Q: The target is uroporphyrin-III C-methyltransferase: MSKKISERVKLKRAYETPVTDDGIRVLVDRLWPRGVKKTEAAIDHWMKELAPSTELRKWFGHDPARWDEFRKRYAAEIHENRDELDRLRGLIADGTVTLVYSAHDETHNDAVVLREILLSDLPPN

The starting nanobody, numbered sequentially rather than by an antibody scheme, is: QLQLVESGGGLVQAGGSMRLSCAASRNVEFSTTGWHRQAPGKQRELVAKILYDIPTYADSVKGRFTISRDNTKNTVYLQMNSLKVEDTAVYYCAALDPRTDETYWGQGTQVTVSS

A: All structures and effects on binding discussed here come from computation, not measurement.

Q: What does L51N+D101Y+T103M do to the nanobody?

A: The combination is predicted to be tolerated, with little change overall. It makes CDR2 more polar and CDR3 more hydrophobic, but neither version has a reliable binding pose to interpret. The starting design remains the incumbent, the best so far and the base for the next round.

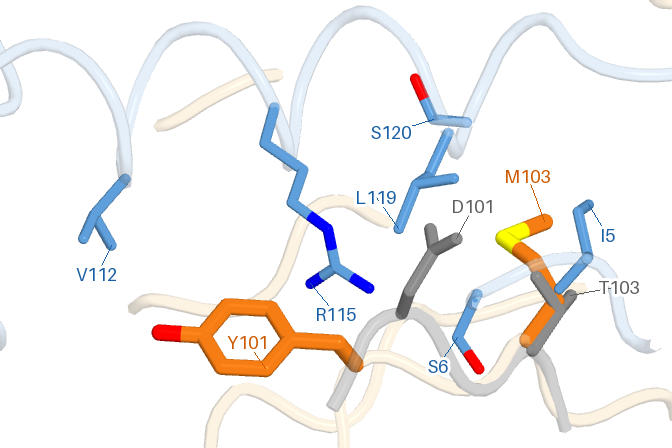
D101Y+T103M near target Ile5, Arg115 and Leu119, with the old binder overlaid on the new pose, old side chains gray, new ones orange and target residues blue. These views use one predicted model apiece and draw its polar contacts as dashes; a bond that most other predictions lack is treated as absent in the text.

Q: What about Y52Q, in CDR2?

A: Predicted affinity is lower, so Tyr52 stays. An aromatic ring gives way to a flexible amide, but with both poses uncertain, contacts cannot explain the loss.

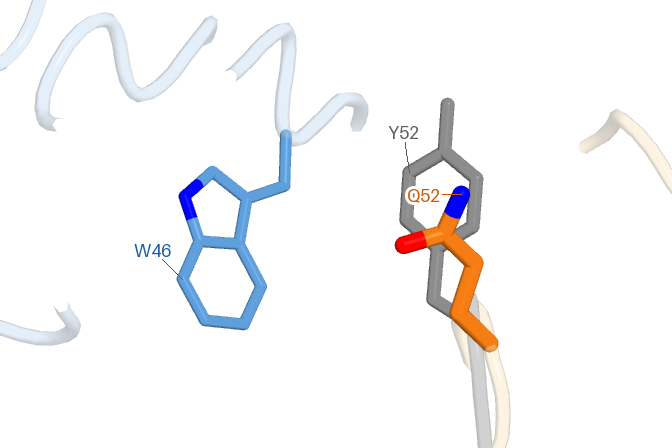
Y52Q near target Trp46, with the old binder overlaid on the new pose.

Q: And D97N, in CDR3?

A: This replacement is predicted to be damaging and is dropped. It removes a negative charge while keeping a similar shape, though there is still no dependable pose to show why that matters.

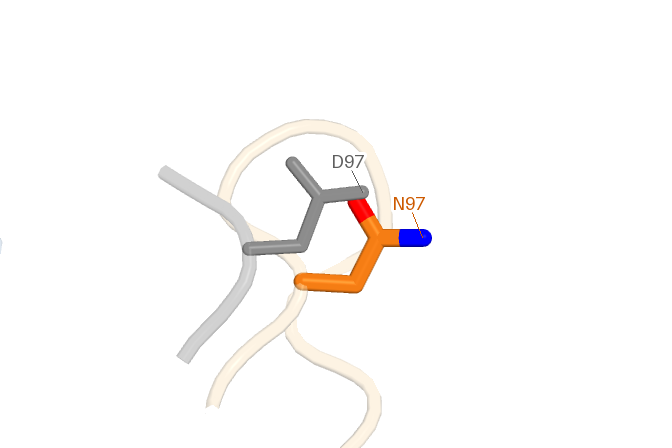
D97N, with no target residue near enough to draw.

Q: How does K49N fare in CDR2?

A: It is predicted to be advantageous and joins the incumbent. The nanobody now has a credible pose, with Asn49 just grazing target Ser120. So faint a contact suggests that the benefit lies in shedding lysine's length or charge.

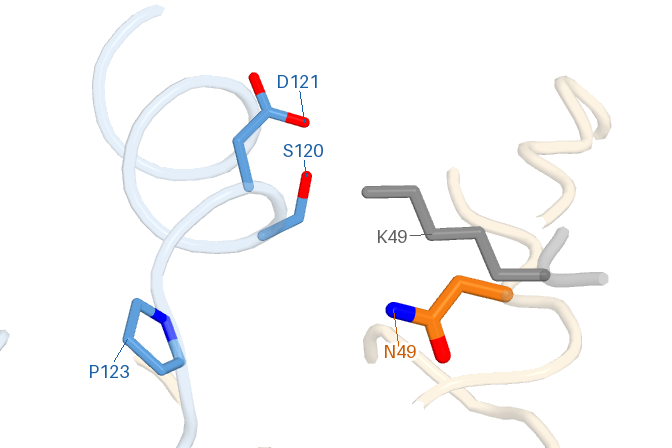
K49N beside target Ser120, Asp121 and Pro123.

Q: What happens with D101I, in CDR3?

A: Predicted affinity is much lower, and Asp101 is kept. The aspartate rests against target Lys4 and Ser6 and hydrogen-bonds to target Asn125 and the Ile5 backbone. With isoleucine the pose becomes uncertain, perhaps because a branched hydrocarbon suits these polar surroundings poorly.

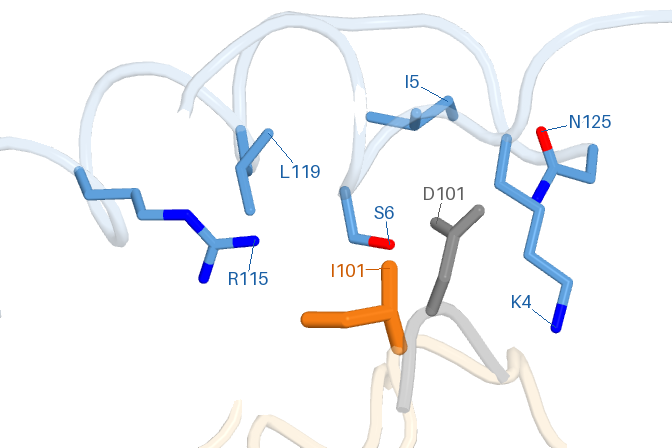
D101I overlaid on the earlier pose, near target Lys4, Ile5, Ser6 and Asn125.

Q: And T32E, in CDR1?

A: It is predicted to be severely damaging and is set aside. Thr32 sits against target Ser120, whereas the glutamate variant cannot be placed reliably. A longer, charged side chain may be hard to accommodate so close to the target's helix.

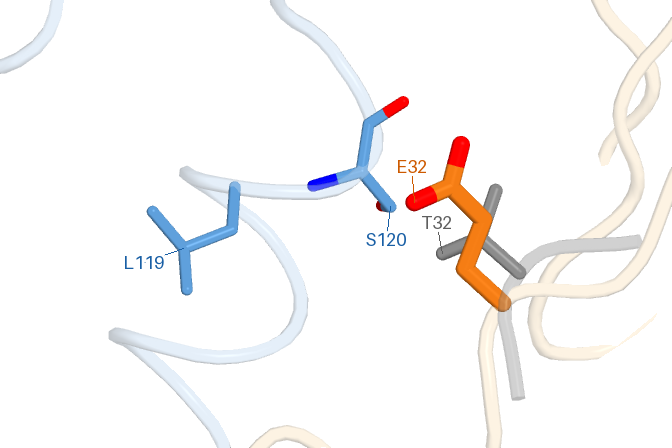
T32E beside target Leu119 and Ser120.

Q: What comes of T32V+A95V+L96W, spanning CDR1 and CDR3?

A: Predicted affinity is higher, and all three carry forward. Val32 keeps the contact with target Ser120, and position 95 makes no lasting contact before or after. Where Leu96 only brushes target Leu119, Trp96 lies against both it and target Ile5. Elsewhere, binder Thr56 gains a hydrogen bond to target Asp121, while binder Tyr52 leaves target Glu116. The large ring plausibly buries more hydrophobic surface, but this round cannot apportion the credit.

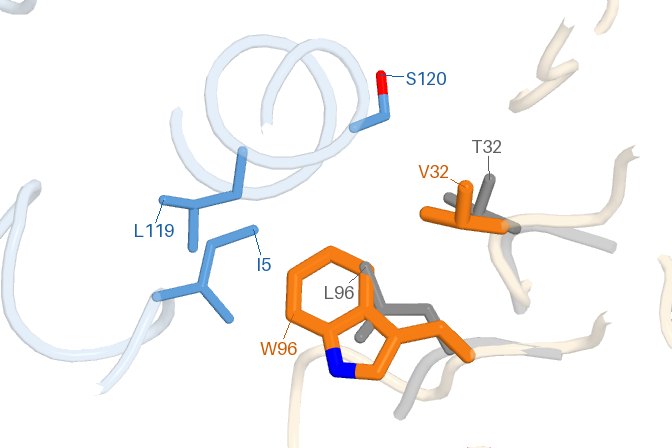
T32V+L96W with target Ile5, Leu119 and Ser120.

Q: What does P98N do in CDR3?

A: It is predicted to be damaging, so proline stays. Pro98 rests on target Glu116, and asparagine hydrogen-bonds to that residue instead. However, binder Ile54 loses its packing with target Ala75, and the hydrogen bond from binder Thr56 disappears. Proline's rigidity may hold the loop in a shape worth more than the new bond.

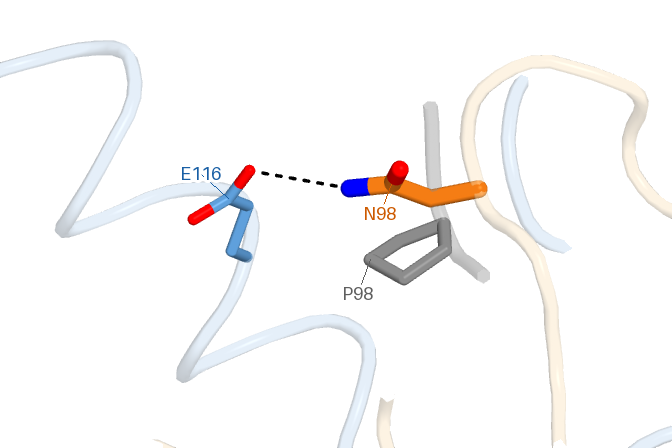
P98N beside target Glu116.

Q: How about L51Y, in CDR2?

A: Predicted affinity is far lower, and the incumbent keeps leucine. Leu51 fits against target Glu116, Ile117 and Ser120, while tyrosine leaves the pose unresolved. The bigger ring may not fit the way this particular design sits on the helix.

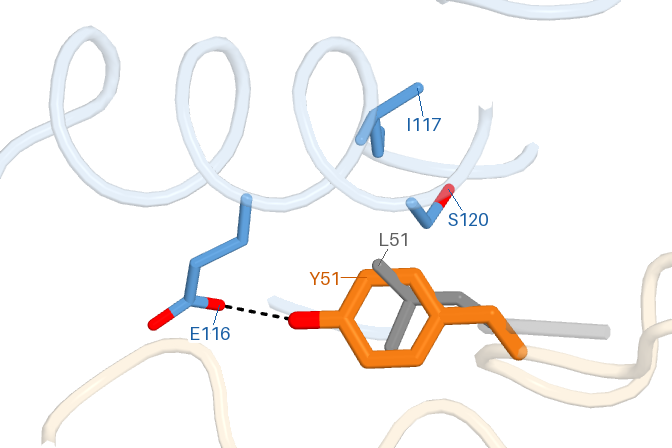
L51Y with target Glu116, Ile117 and Ser120.

Q: And N49Q+T103V, in CDR2 and CDR3?

A: The pair is predicted to be advantageous and gives a new incumbent. Gln49, like asparagine, hydrogen-bonds to the backbone of target Ser120. Val103 settles onto target Pro124, which threonine only skims. Binder Trp96 gains contact with target Ser120, and binder Arg99 with target Glu116, while binder Leu51 loses both those partners and Thr56 loses its hydrogen bond. A longer amide and a more hydrophobic partner for proline may reseat the interface, though their effects cannot be separated.

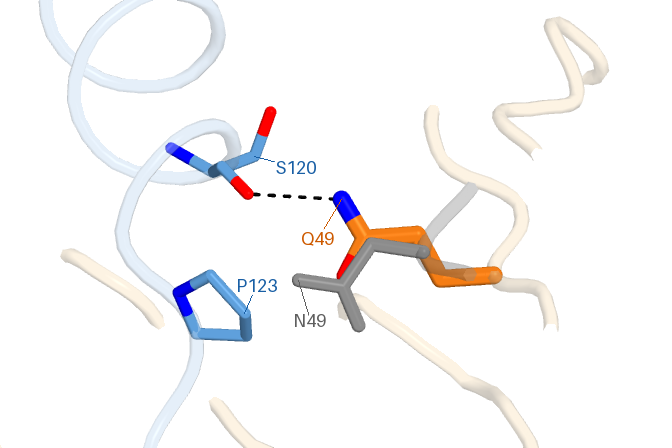
N49Q near target Ser120 and Pro123.

Q: What is the effect of P98K?

A: It is predicted to be strongly damaging and is discarded. Pro98 now lies against target Leu119, and the lysine variant has no trustworthy pose. Together with the asparagine result, this suggests that CDR3 needs a compact, rigid, nonpolar residue here.

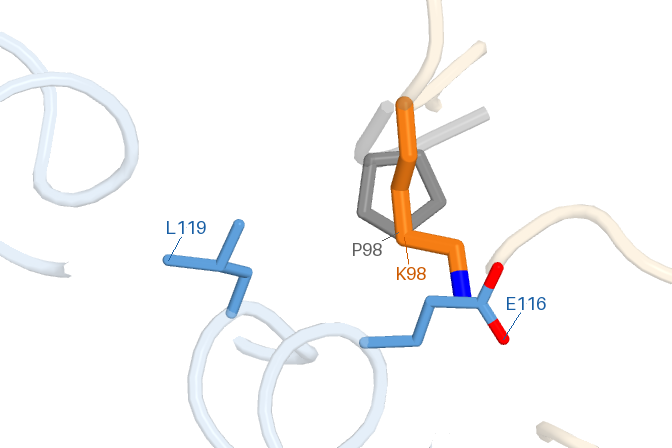
P98K near target Glu116 and Leu119.

Q: What about W96L, which restores the original CDR3 residue?

A: Predicted affinity is much lower, so Trp96 remains. Tryptophan spans target Ser120, Leu122, Pro123 and Pro124, where the helix runs into the C-terminal loop. Leucine merely grazes target Leu119 and Pro124, and binder Trp105 also loses that proline. A new hydrogen bond from binder Tyr52 to target Arg71 does not compensate. This round isolates position 96, where a broad ring seems important for covering the loop.

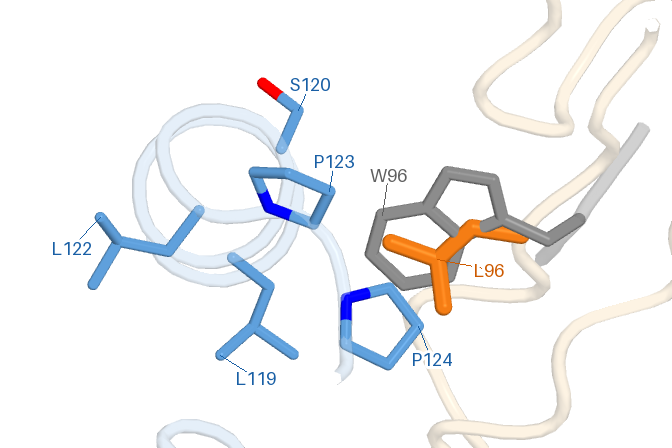
W96L with target Leu119, Ser120, Leu122, Pro123 and Pro124.

Q: How does F30H turn out, in CDR1?

A: Histidine is predicted to be very damaging and is not kept. Phe30 lies across target Asp68, Arg71 and Lys72 on another helix, and the variant has no dependable pose. Although charged, arginine and lysine have long hydrocarbon stems, which probably suit phenylalanine better than a smaller, more polar ring.

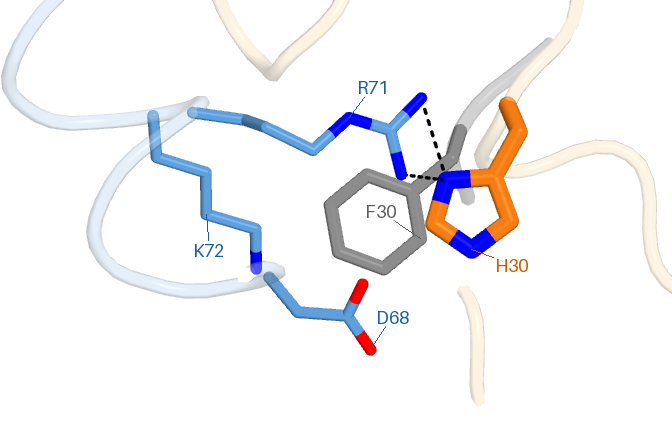
F30H beside target Asp68, Arg71 and Lys72.

Q: And L51G?

A: With glycine, predicted affinity is far lower, so the incumbent stands. Leucine's packing against target Ile117 gives way to a glancing contact with target Ser120. Binder Trp96 loses that serine, and binder Val103 and Trp105 lose target Pro124. Binder Tyr52 gains a hydrogen bond to target Arg71, and binder Asp101 a salt bridge to target Lys4, but these apparently cannot replace the lost packing.

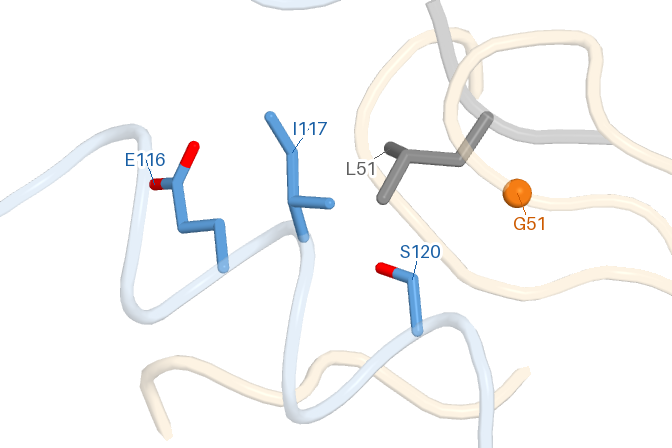
L51G with target Glu116, Ile117 and Ser120.

Q: What does W96Y give?

A: It is predicted to be damaging, and tryptophan stays. Tyrosine rests on target Leu119 instead of spanning target Ser120 and the loop beyond. Binder Arg99 loses its packing with target Glu116, though binder Asp101 gains a salt bridge to target Lys4. Aromatic character alone seems insufficient without tryptophan's breadth.

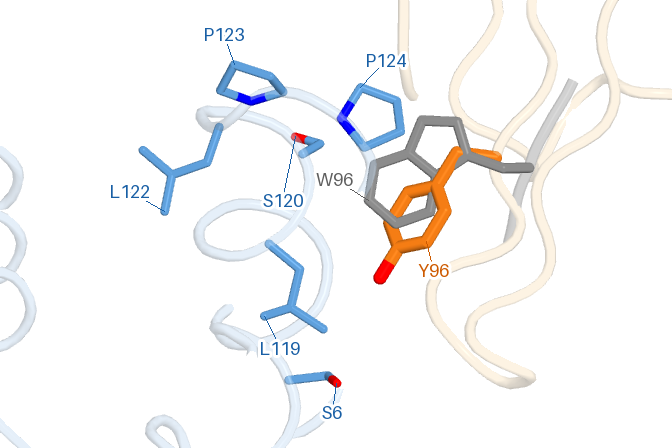
W96Y near target Leu119, Ser120, Leu122, Pro123 and Pro124.

Q: What does L51Y do on the present incumbent?

A: This time it is predicted to be advantageous and is adopted. Leu51 now lies only against target Ile117, whereas Tyr51 also reaches target Glu116 and Ser120. Binder Pro98 gains contact with that serine too. Only N49Q+T103V separates this round from the earlier L51Y round, so that pair may shift the binder enough to admit the ring. The same replacement can have opposite effects in different backgrounds.

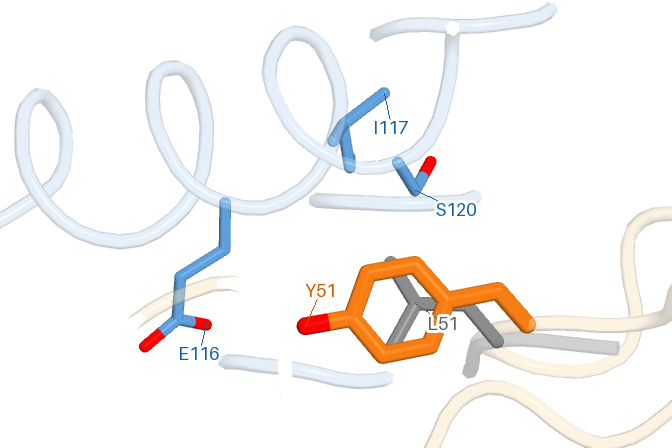
L51Y beside target Glu116, Ile117 and Ser120.

Q: How about D101G, in CDR3?

A: Predicted affinity is higher, and glycine carries forward. By now Asp101 only brushes target Ser6, and Gly101 has no persistent contact. Binder Arg99 even loses its packing and salt bridge with target Glu116, so the contacts do not explain the gain. Glycine might allow a loop shape that aspartate and isoleucine disfavor.

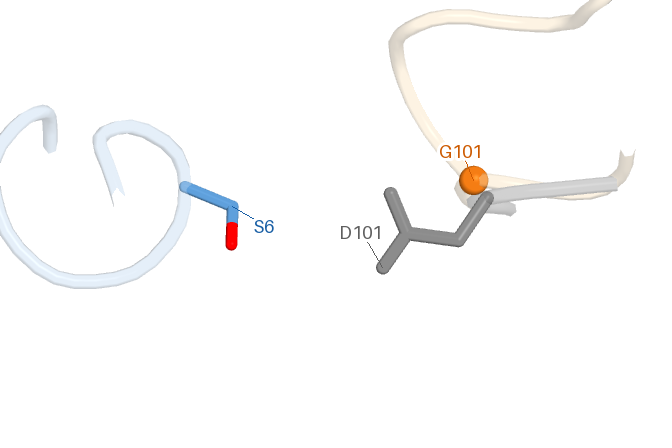
D101G near target Ser6.

Q: And Y51W, in CDR2?

A: Tryptophan is predicted to be highly damaging, so Tyr51 is retained. Tyrosine fits against target Glu116, Ile117 and Ser120, but the variant cannot be placed with confidence. The space along the helix probably has a size limit that the double ring exceeds.

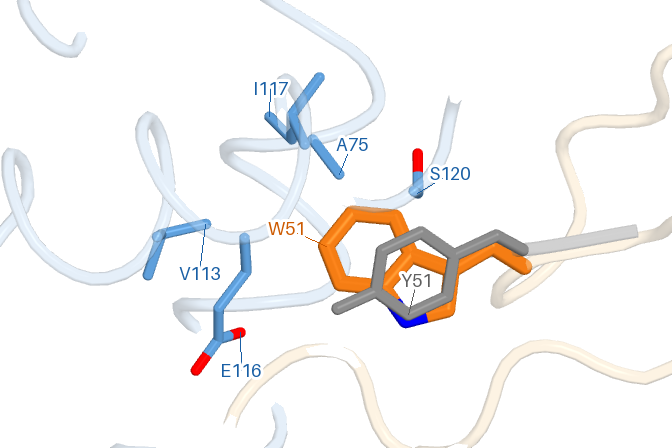
Y51W with target Ala75, Val113, Glu116, Ile117 and Ser120.

Q: Which design is best overall?

A: It carries T32V+K49Q+L51Y+A95V+L96W+D101G+T103V, with a confidently modelled interface and much higher predicted affinity than the start. Its sequence is: QLQLVESGGGLVQAGGSMRLSCAASRNVEFSVTGWHRQAPGKQRELVAQIYYDIPTYADSVKGRFTISRDNTKNTVYLQMNSLKVEDTAVYYCAVWDPRTGEVYWGQGTQVTVSS

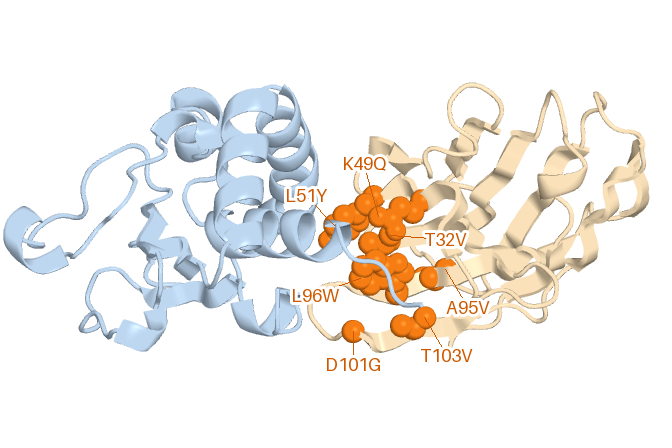
The whole final complex, with the target pale blue, the binder pale orange and side chains that differ from the start as orange spheres.

Q: What does this target want from a binder?

A: The predictions favor closely fitted aromatic and nonpolar side chains over two helices and the C-terminal loop. On one helix, binder Phe30 and Tyr52 cover target Arg71 and Lys72, binder Glu29 forms a salt bridge with that lysine, and binder Ile54 meets target His79. On the other, binder Tyr51 and a rigid Pro98 cover the stretch from target Glu116 to Ser120, while the neutral amide of binder Gln49 bonds to the serine's backbone. Tyr51 is favored only once Gln49 and Val103 are present.

Over the target's loop, they favor a broad tryptophan at binder position 96. It is supported by Val103 and framework residues Leu46 and Trp105 against the target's prolines, and by framework Arg44 bonding to the backbone of target Asn125. Binder position 101 does well as glycine.

They disfavor glutamate at binder position 32, lysine at 49, isoleucine at 101, asparagine at 97, and the more polar replacements tried at 30, 52 and 98. They also argue against shrinking Trp96, placing glycine or tryptophan at 51, and trading broad packing for an extra hydrogen bond or salt bridge.